# A nanobody at the strand edge of a bacterial BON domain

The surface covered on this bacterial BON domain-containing protein consists of a β-strand, the loop leading into it and the face of an adjacent helix. It offers backbone groups for hydrogen bonding alongside nonpolar side chains.

Target sequence: MDLLRSGTLAALLMVLPGAAGCQSLFSKARIESPEEAAISKSVKARLAAEKTVNLTSVEVETNSGTVYLSGVVTSLAARERALKLAWEVKGVQTVVNHLEVEK

Starting nanobody (VHH): QVKLQESGGGLVQPGESLTLSCAVSVRIFSLFTVGWYRQAPGKQREMVASISSAGNTDYLDSVKGRFTVSRDNTKNTVKLQMNSLKPEDTAIYYCNAFKTRGNVYTQYWGQGTQVTVSS

The two are predicted to dock like this:
């Protein structure tokens, strides 16, 4: 229980898996560590700077070296571009694609 | 466990050549696209050359015609032949291997090898 570690506004205190099975004391509102947040910020910045397609709707979450991309983009080319931009960021080892293409 | 080890860096004069080698310790080398990236002080890391598992190559425009990437699937190695080296090619060169499985894209980096071309 107190494995929430202190549990206050600590920037990130990752916990045991699940404490409780469903995960979550706080685990759903997982807080990225400073390093993870820096990666997410860099990925978001690259997406926002892209001029050929609009990638500002892409949501980015980082867990360790894994970046998860989610949201809806307007084309397959936009999806491919978002994936490439994400993995070029320093510290990214894995990118998981949860982007959907608008119909 | 994936491990990449670069070798072959060094100090050379302009116009000389170097060959970089990357030993790629993976279970199934044919799943990977392997590339060379470089980073000069104060700059972002940039892709220099890549070679897919099928042997397709791609190059940074400024090195086309001077650099050649190749792979040896029997030795699990990828080489970068760098000819006509210029001072602007001075950087740390990193080997990168990546694979795609479904919606998951995974990459690995080597530690880098220094290439210095005197001015």
């Amino acid at each position: 229980m107190d494995l929430l570690r202190s549990g206050t506004l600590a920037a990130l205190l990752m916990v045991l898996p699940g404490a409780a099975g469903c995960q979550s004391l706080f685990s759903k509102a997982r807080i990225e560590s400073p390093e993870e947040a820096a990666i997410s910020k860099s990925v978001k910045a690259r997406l926002a700077a892209e001029k050929t397609v609009n990638l500002t709707s892409v949501e980015v979450e980082t867990n360790s070296g894994t970046v998860y991309l989610s949201g809806v983009v307007t084309s397959l080319a936009a999806r491919e571009r978002a994936l490439k931009l994400a993995w070029e960021v320093k510290g990214v080892q894995t990118v998981v694609n949860h982007l959907e293409v608008e119909k | 466990q994936v491990k990449l080890q670069e070798s072959g860096g060094g100090l050379v004069q302009p116009g000389e050549s170097l060959t970089l080698s990357c030993a790629v310790s993976v279970r199934i080398f044919s799943l990977f696209t392997v590339g060379w990236y470089r980073q000069a002080p104060g700059k972002q890391r940039e892709m220099v050359a890549s070679i897919s598992s099928a042997g397709n190559t791609d190059y940074l425009d400024s090195v086309k015609g001077r650099f050649t990437v190749s792979r040896d699937n029997t030795k699990n190695t990828v080489k970068l032949q760098m000819n006509s080296l210029k001072p602007e090619d001075t950087a740390i060169y990193y080997c990168n291997a990546f694979k795609t499985r479904g919606n998951v894209y995974t990459q690995y980096w080597g530690q880098g090898t220094q290439v210095t071309v005197s001015s």

Residues are numbered sequentially along each chain, without an antibody numbering scheme. All structures and binding outcomes here come from computation rather than measurement.

At the start, the binder's third complementarity-determining loop, CDR3, runs alongside the target strand. Binder N103, Y105 and Q107 form backbone hydrogen bonds with target N97, V95 and Q93, respectively, while Y105 and Q107 also reach W87 on the target helix. Each design is compared with the parent sequence, the best one up to that point.

## The CDR3 strand and the target helix

Y108→L is predicted to be harmful. The binder's tyrosine only grazes target Q93, yet with leucine the complex cannot be placed reliably. So faint a contact does not explain the loss.

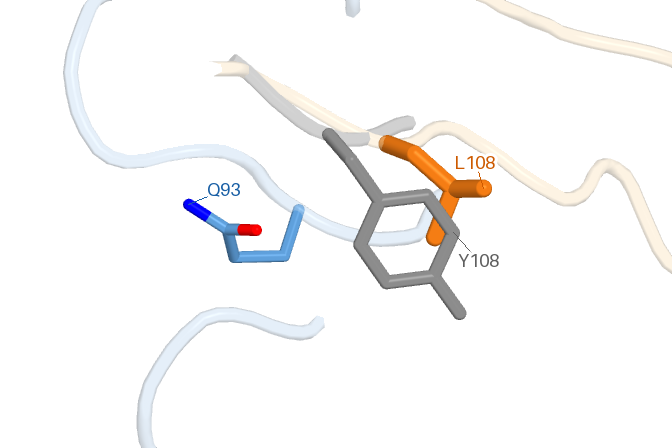
Y108→L is shown near target Q93, with the old side chain gray, the new one orange and target residues blue. In every panel, a dashed line is a polar contact in that particular model; the text goes by what most predictions agree on, which may be fewer bonds.

Q107→V is superior by the score and enters the parent sequence. Valine gives up glutamine's hydrogen bonds to the backbone of target W87 and V92, but keeps the W87 packing and the backbone pairing with Q93. The binder repositions: framework Y37 meets target E88 and framework R45 gains a backbone hydrogen bond with target R46, while binder V104 draws away from target V96. Valine's preference for strands and its nonpolar surface plausibly suit this site.

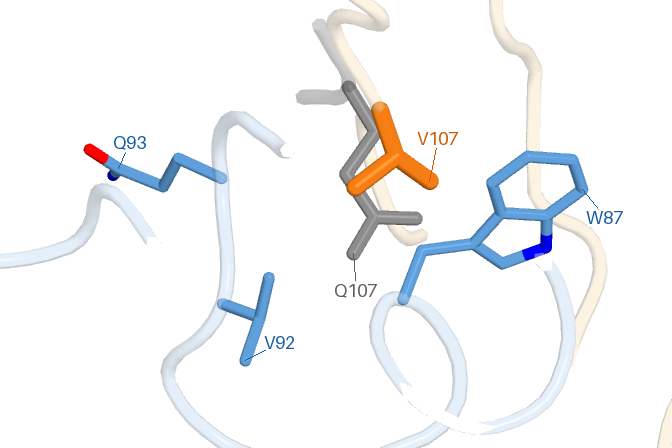
Q107→V is shown with target W87, V92 and Q93.

With Y105→I + V107→Q, predicted binding is reduced. Isoleucine keeps the backbone bond to target V95 and the packing against L83 and W87, but lacks tyrosine's side-chain contacts with V95 and N97. Glutamine recovers its earlier hydrogen bonds. Since this undoes a helpful mutation, the pair says little about isoleucine itself.

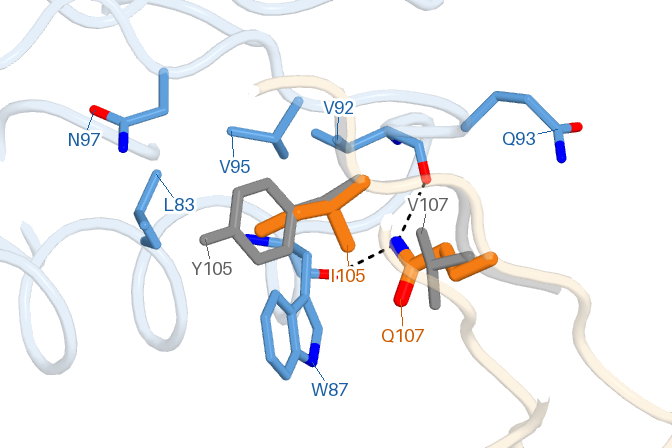
Y105→I + V107→Q is shown with target L83, W87, V92, Q93, V95 and N97.

Y105→E brings a predicted loss. Tyrosine lies against target L83, W87, V95 and N97, whereas the glutamate variant has no dependable docked arrangement. Burying a charge in this largely nonpolar patch probably costs too much in lost hydration.

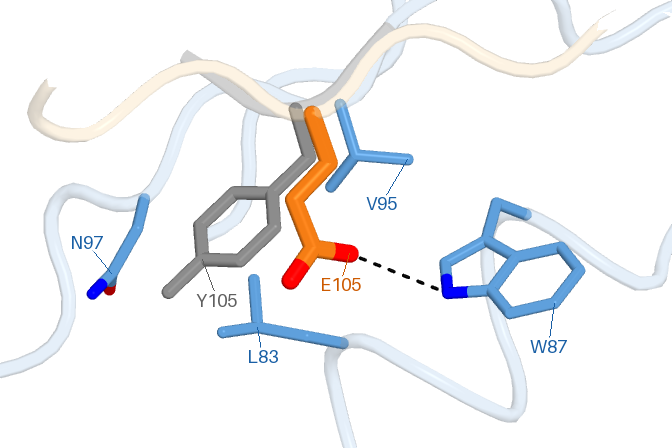
Y105→E is shown with target L83, W87, V95 and N97.

V107→A is predicted to be severely damaging. Valine rests against target W87 and pairs with the Q93 backbone; with alanine, the binder's position becomes uncertain. In this parent sequence, a lone methyl group may cover too little of the tryptophan.

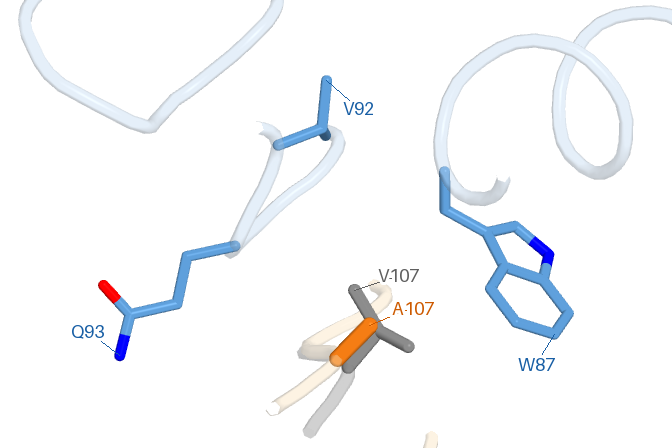
V107→A is shown with target W87, V92 and Q93.

## Along the paired backbones

N103→Q is inferior by the score. The binder's asparagine lies against target N97 and hydrogen-bonds to its backbone through both main chain and side chain. Glutamine carries the same amide one carbon farther out and yields no reliable complex, suggesting that reach matters here.

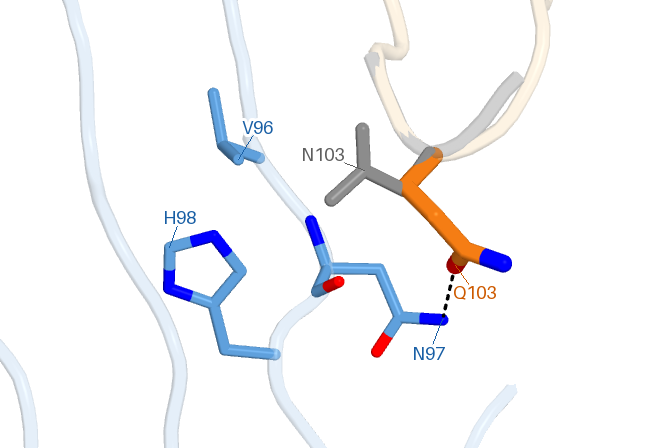
N103→Q is shown with target V96, N97 and H98.

Predicted binding is reduced by Y105→S. Tyrosine's coverage of target L83, W87 and V95 gives way to an unresolved binding mode. Serine is uncharged, but probably too small and polar for this patch.

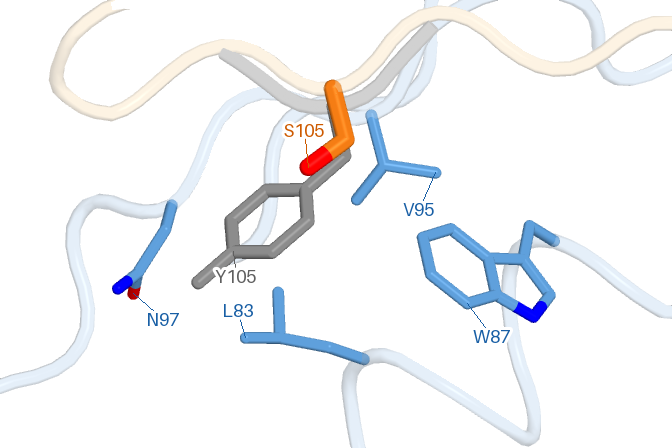
Y105→S is shown with target L83, W87, V95 and N97.

F98→G + V107→T is predicted to be damaging. Both original binder residues touch target W87, and the variant cannot be docked with certainty. Glycine removes an aromatic ring and loosens the backbone, while threonine exchanges a methyl for a hydroxyl. Either could be responsible.

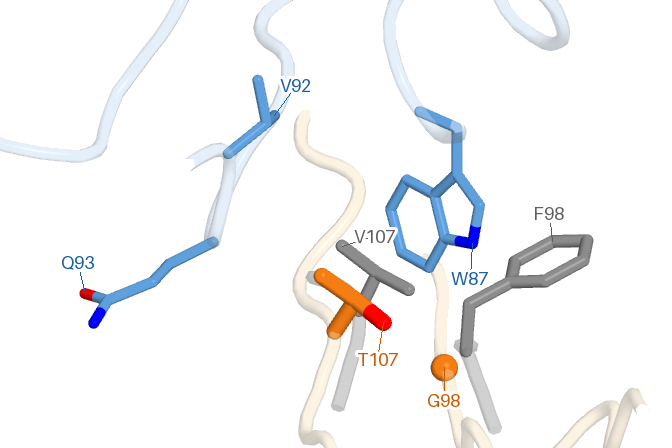
F98→G + V107→T is shown with target W87, V92 and Q93.

Y105→I on its own is a predicted gain and is carried forward. Isoleucine loses tyrosine's contact with target N97 but retains L83, W87 and V95, along with the backbone bond to V95. Binder Y37 also gains a hydrogen bond to target E88. A branched, strand-favoring hydrocarbon appears sufficient for this patch, and the earlier loss with isoleucine now points to the accompanying return to Q107.

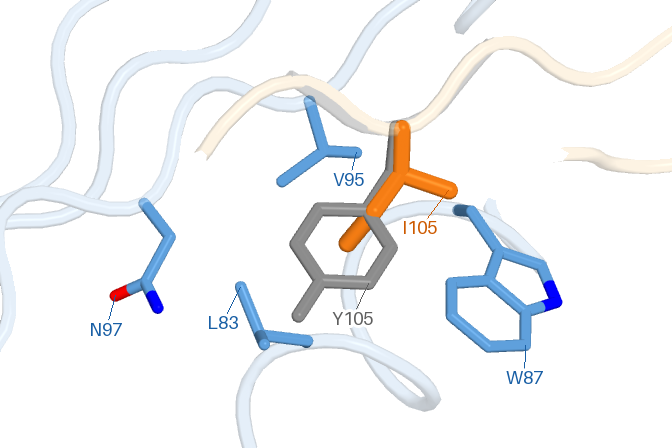
Y105→I is shown with target L83, W87, V95 and N97.

V34→M + I105→E is far inferior by the score. Binder V34, in CDR1, has no lasting contact with the target, while I105 sits against target L83, W87 and V95. No trustworthy complex emerges. Glutamate is the likelier cause, given its earlier result at this position, although methionine may contribute.

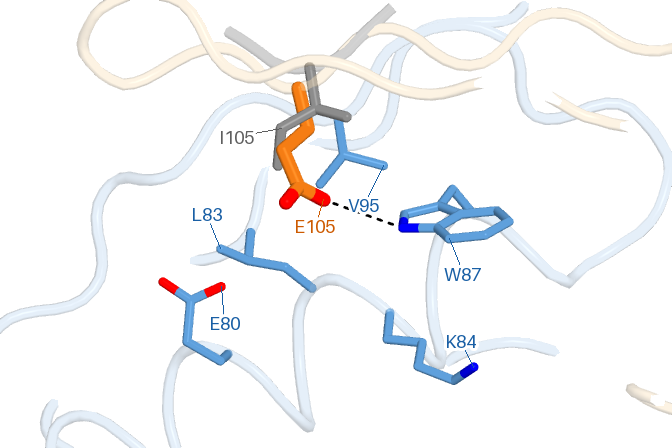
I105→E is shown with target E80, L83, K84, W87 and V95.

N103→H + T106→V produces a large predicted loss, leaving the binder's placement unclear. Histidine replaces the amide that bonds to the target N97 backbone, and valine replaces a threonine that just brushes target Q93 and T94. The result is consistent with a need for asparagine at 103, but does not separate the mutations.

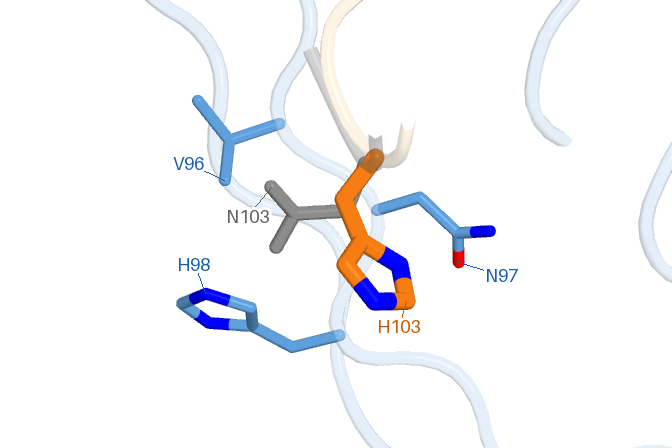
N103→H is shown with target V96, N97 and H98.

## The rim of the interface and the W87 contact

N56→I is predicted to be harmless but offers no gain, so the parent sequence stays. Neither side chain at this CDR2 position engages the target consistently, which fits the neutral result.

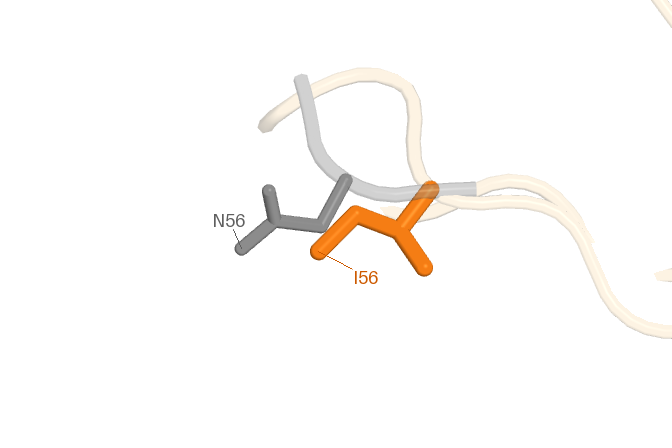
N56→I is shown with no target residue near enough to draw.

Predicted binding is improved by F98→L + R101→E, and both mutations are kept. Leucine takes over phenylalanine's contact with target W87, while neither arginine nor glutamate at 101 makes a persistent target contact. Binder I105 loses its side-chain contact with target V95. The contacts do not account for the gain, which could come from altered packing, the charge reversal or both.

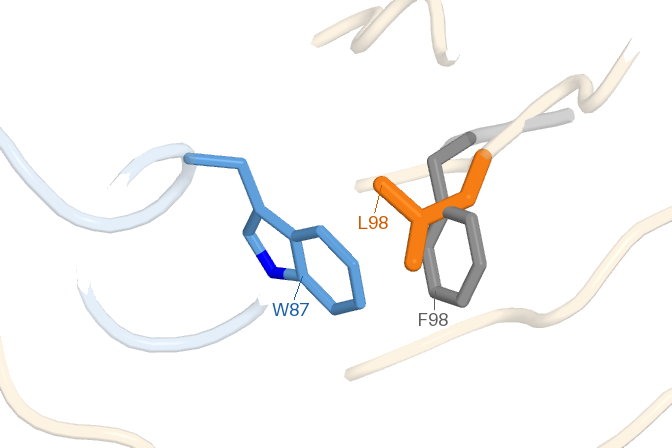
F98→L is shown with target W87.

L98→V + V107→A is predicted to be tolerated, scoring about level with the parent sequence, and is not adopted. Both smaller side chains still reach target W87. A107 keeps the pairing with target Q93 and adds further backbone hydrogen bonding there, and binder I105 regains its packing with target V95. The contrast with the earlier alanine design suggests that the size needed at 107 depends on the surrounding residues.

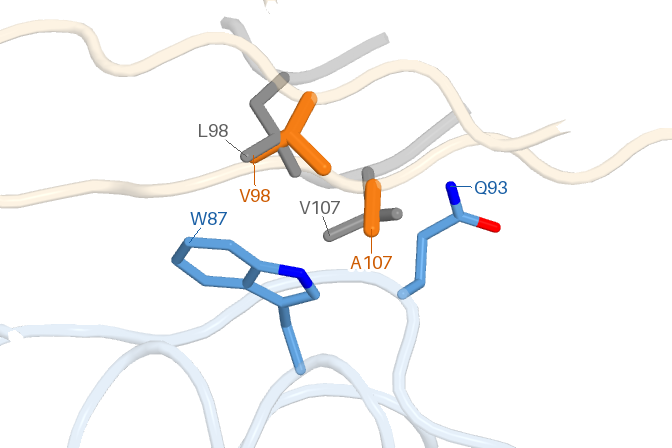
L98→V + V107→A is shown with target W87 and Q93.

F32→Y + T106→Y is predicted to be advantageous and becomes the parent sequence. Threonine only skims target Q93 and T94, whereas Y106 settles against T94. Binder position 32, in CDR1, makes no sustained target contact in either form, and binder Y37 loses its hydrogen bond to target E88. Added coverage of the strand is a plausible reason for the gain, though neither mutation is tested alone.

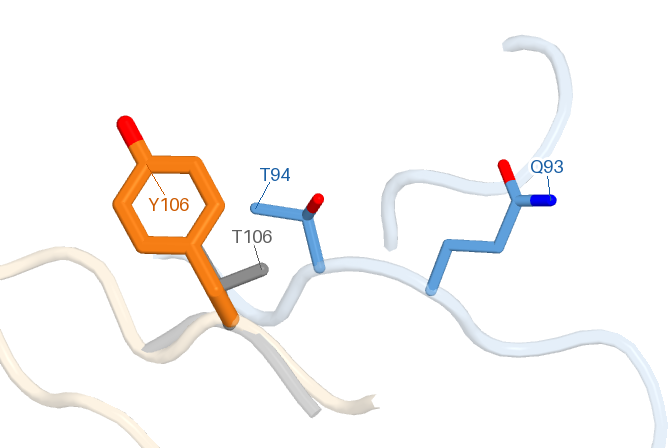
T106→Y is shown with target Q93 and T94.

With V104→E + Y106→W, predicted binding is sharply reduced. Binder V104 lightly touches target T94, V95 and V96, and Y106 lies against T94; the variant has no well-defined bound position. A charge beside the target's valines or an oversized ring could each disturb the pairing.

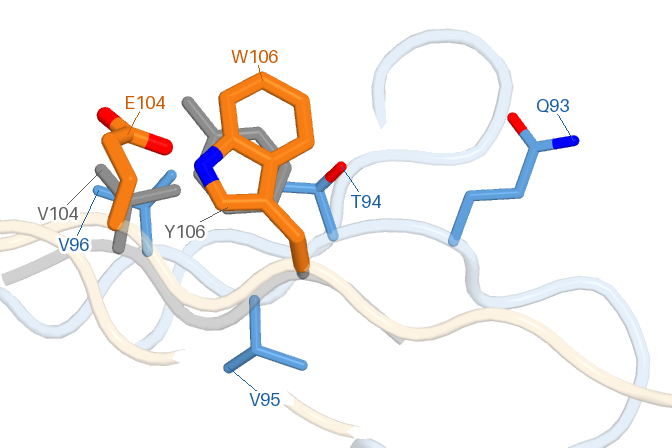
V104→E + Y106→W, laid onto the earlier design's pose, is shown with target Q93, T94, V95 and V96.

## The assembled interface

The best design carries F32→Y + F98→L + R101→E + Y105→I + T106→Y + Q107→V. It is far superior to the starting nanobody by the score, and its interface is predicted with confidence.

Final sequence: QVKLQESGGGLVQPGESLTLSCAVSVRIFSLYTVGWYRQAPGKQREMVASISSAGNTDYLDSVKGRFTVSRDNTKNTVKLQMNSLKPEDTAIYYCNALKTEGNVIYVYWGQGTQVTVSS

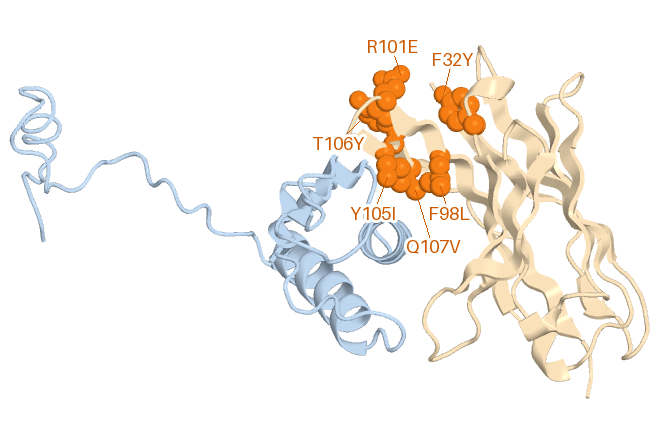
The final complex is shown with the target pale blue, the binder pale orange and side chains that differ from the start as orange spheres.

The predictions favor a CDR3 strand whose positions 103, 105 and 107 pair with the backbone of target N97, V95 and Q93. At 103 they favor asparagine, whose short amide also reaches the N97 backbone. At 105 they favor a substantial nonpolar side chain against target L83 and W87, with isoleucine ahead of tyrosine.

Target W87 is the center of the nonpolar contact, also meeting binder L98 and V107. Compact aliphatic residues suit both positions in the best design, and tyrosine at 106 extends coverage to target T94. The binder's framework completes the modelled interface: Y37 hydrogen-bonds to target W87 and lies against E88, while Q44 and R45 engage target R46.

The predictions argue against glutamate or serine at binder position 105, glutamine at 103 or 107, and leucine at 108. Alanine at 107 is risky, being tolerated in only one setting. Glycine at 98, histidine at 103, glutamate at 104, valine or tryptophan at 106 and threonine at 107 also warrant caution, although each is seen only alongside another mutation.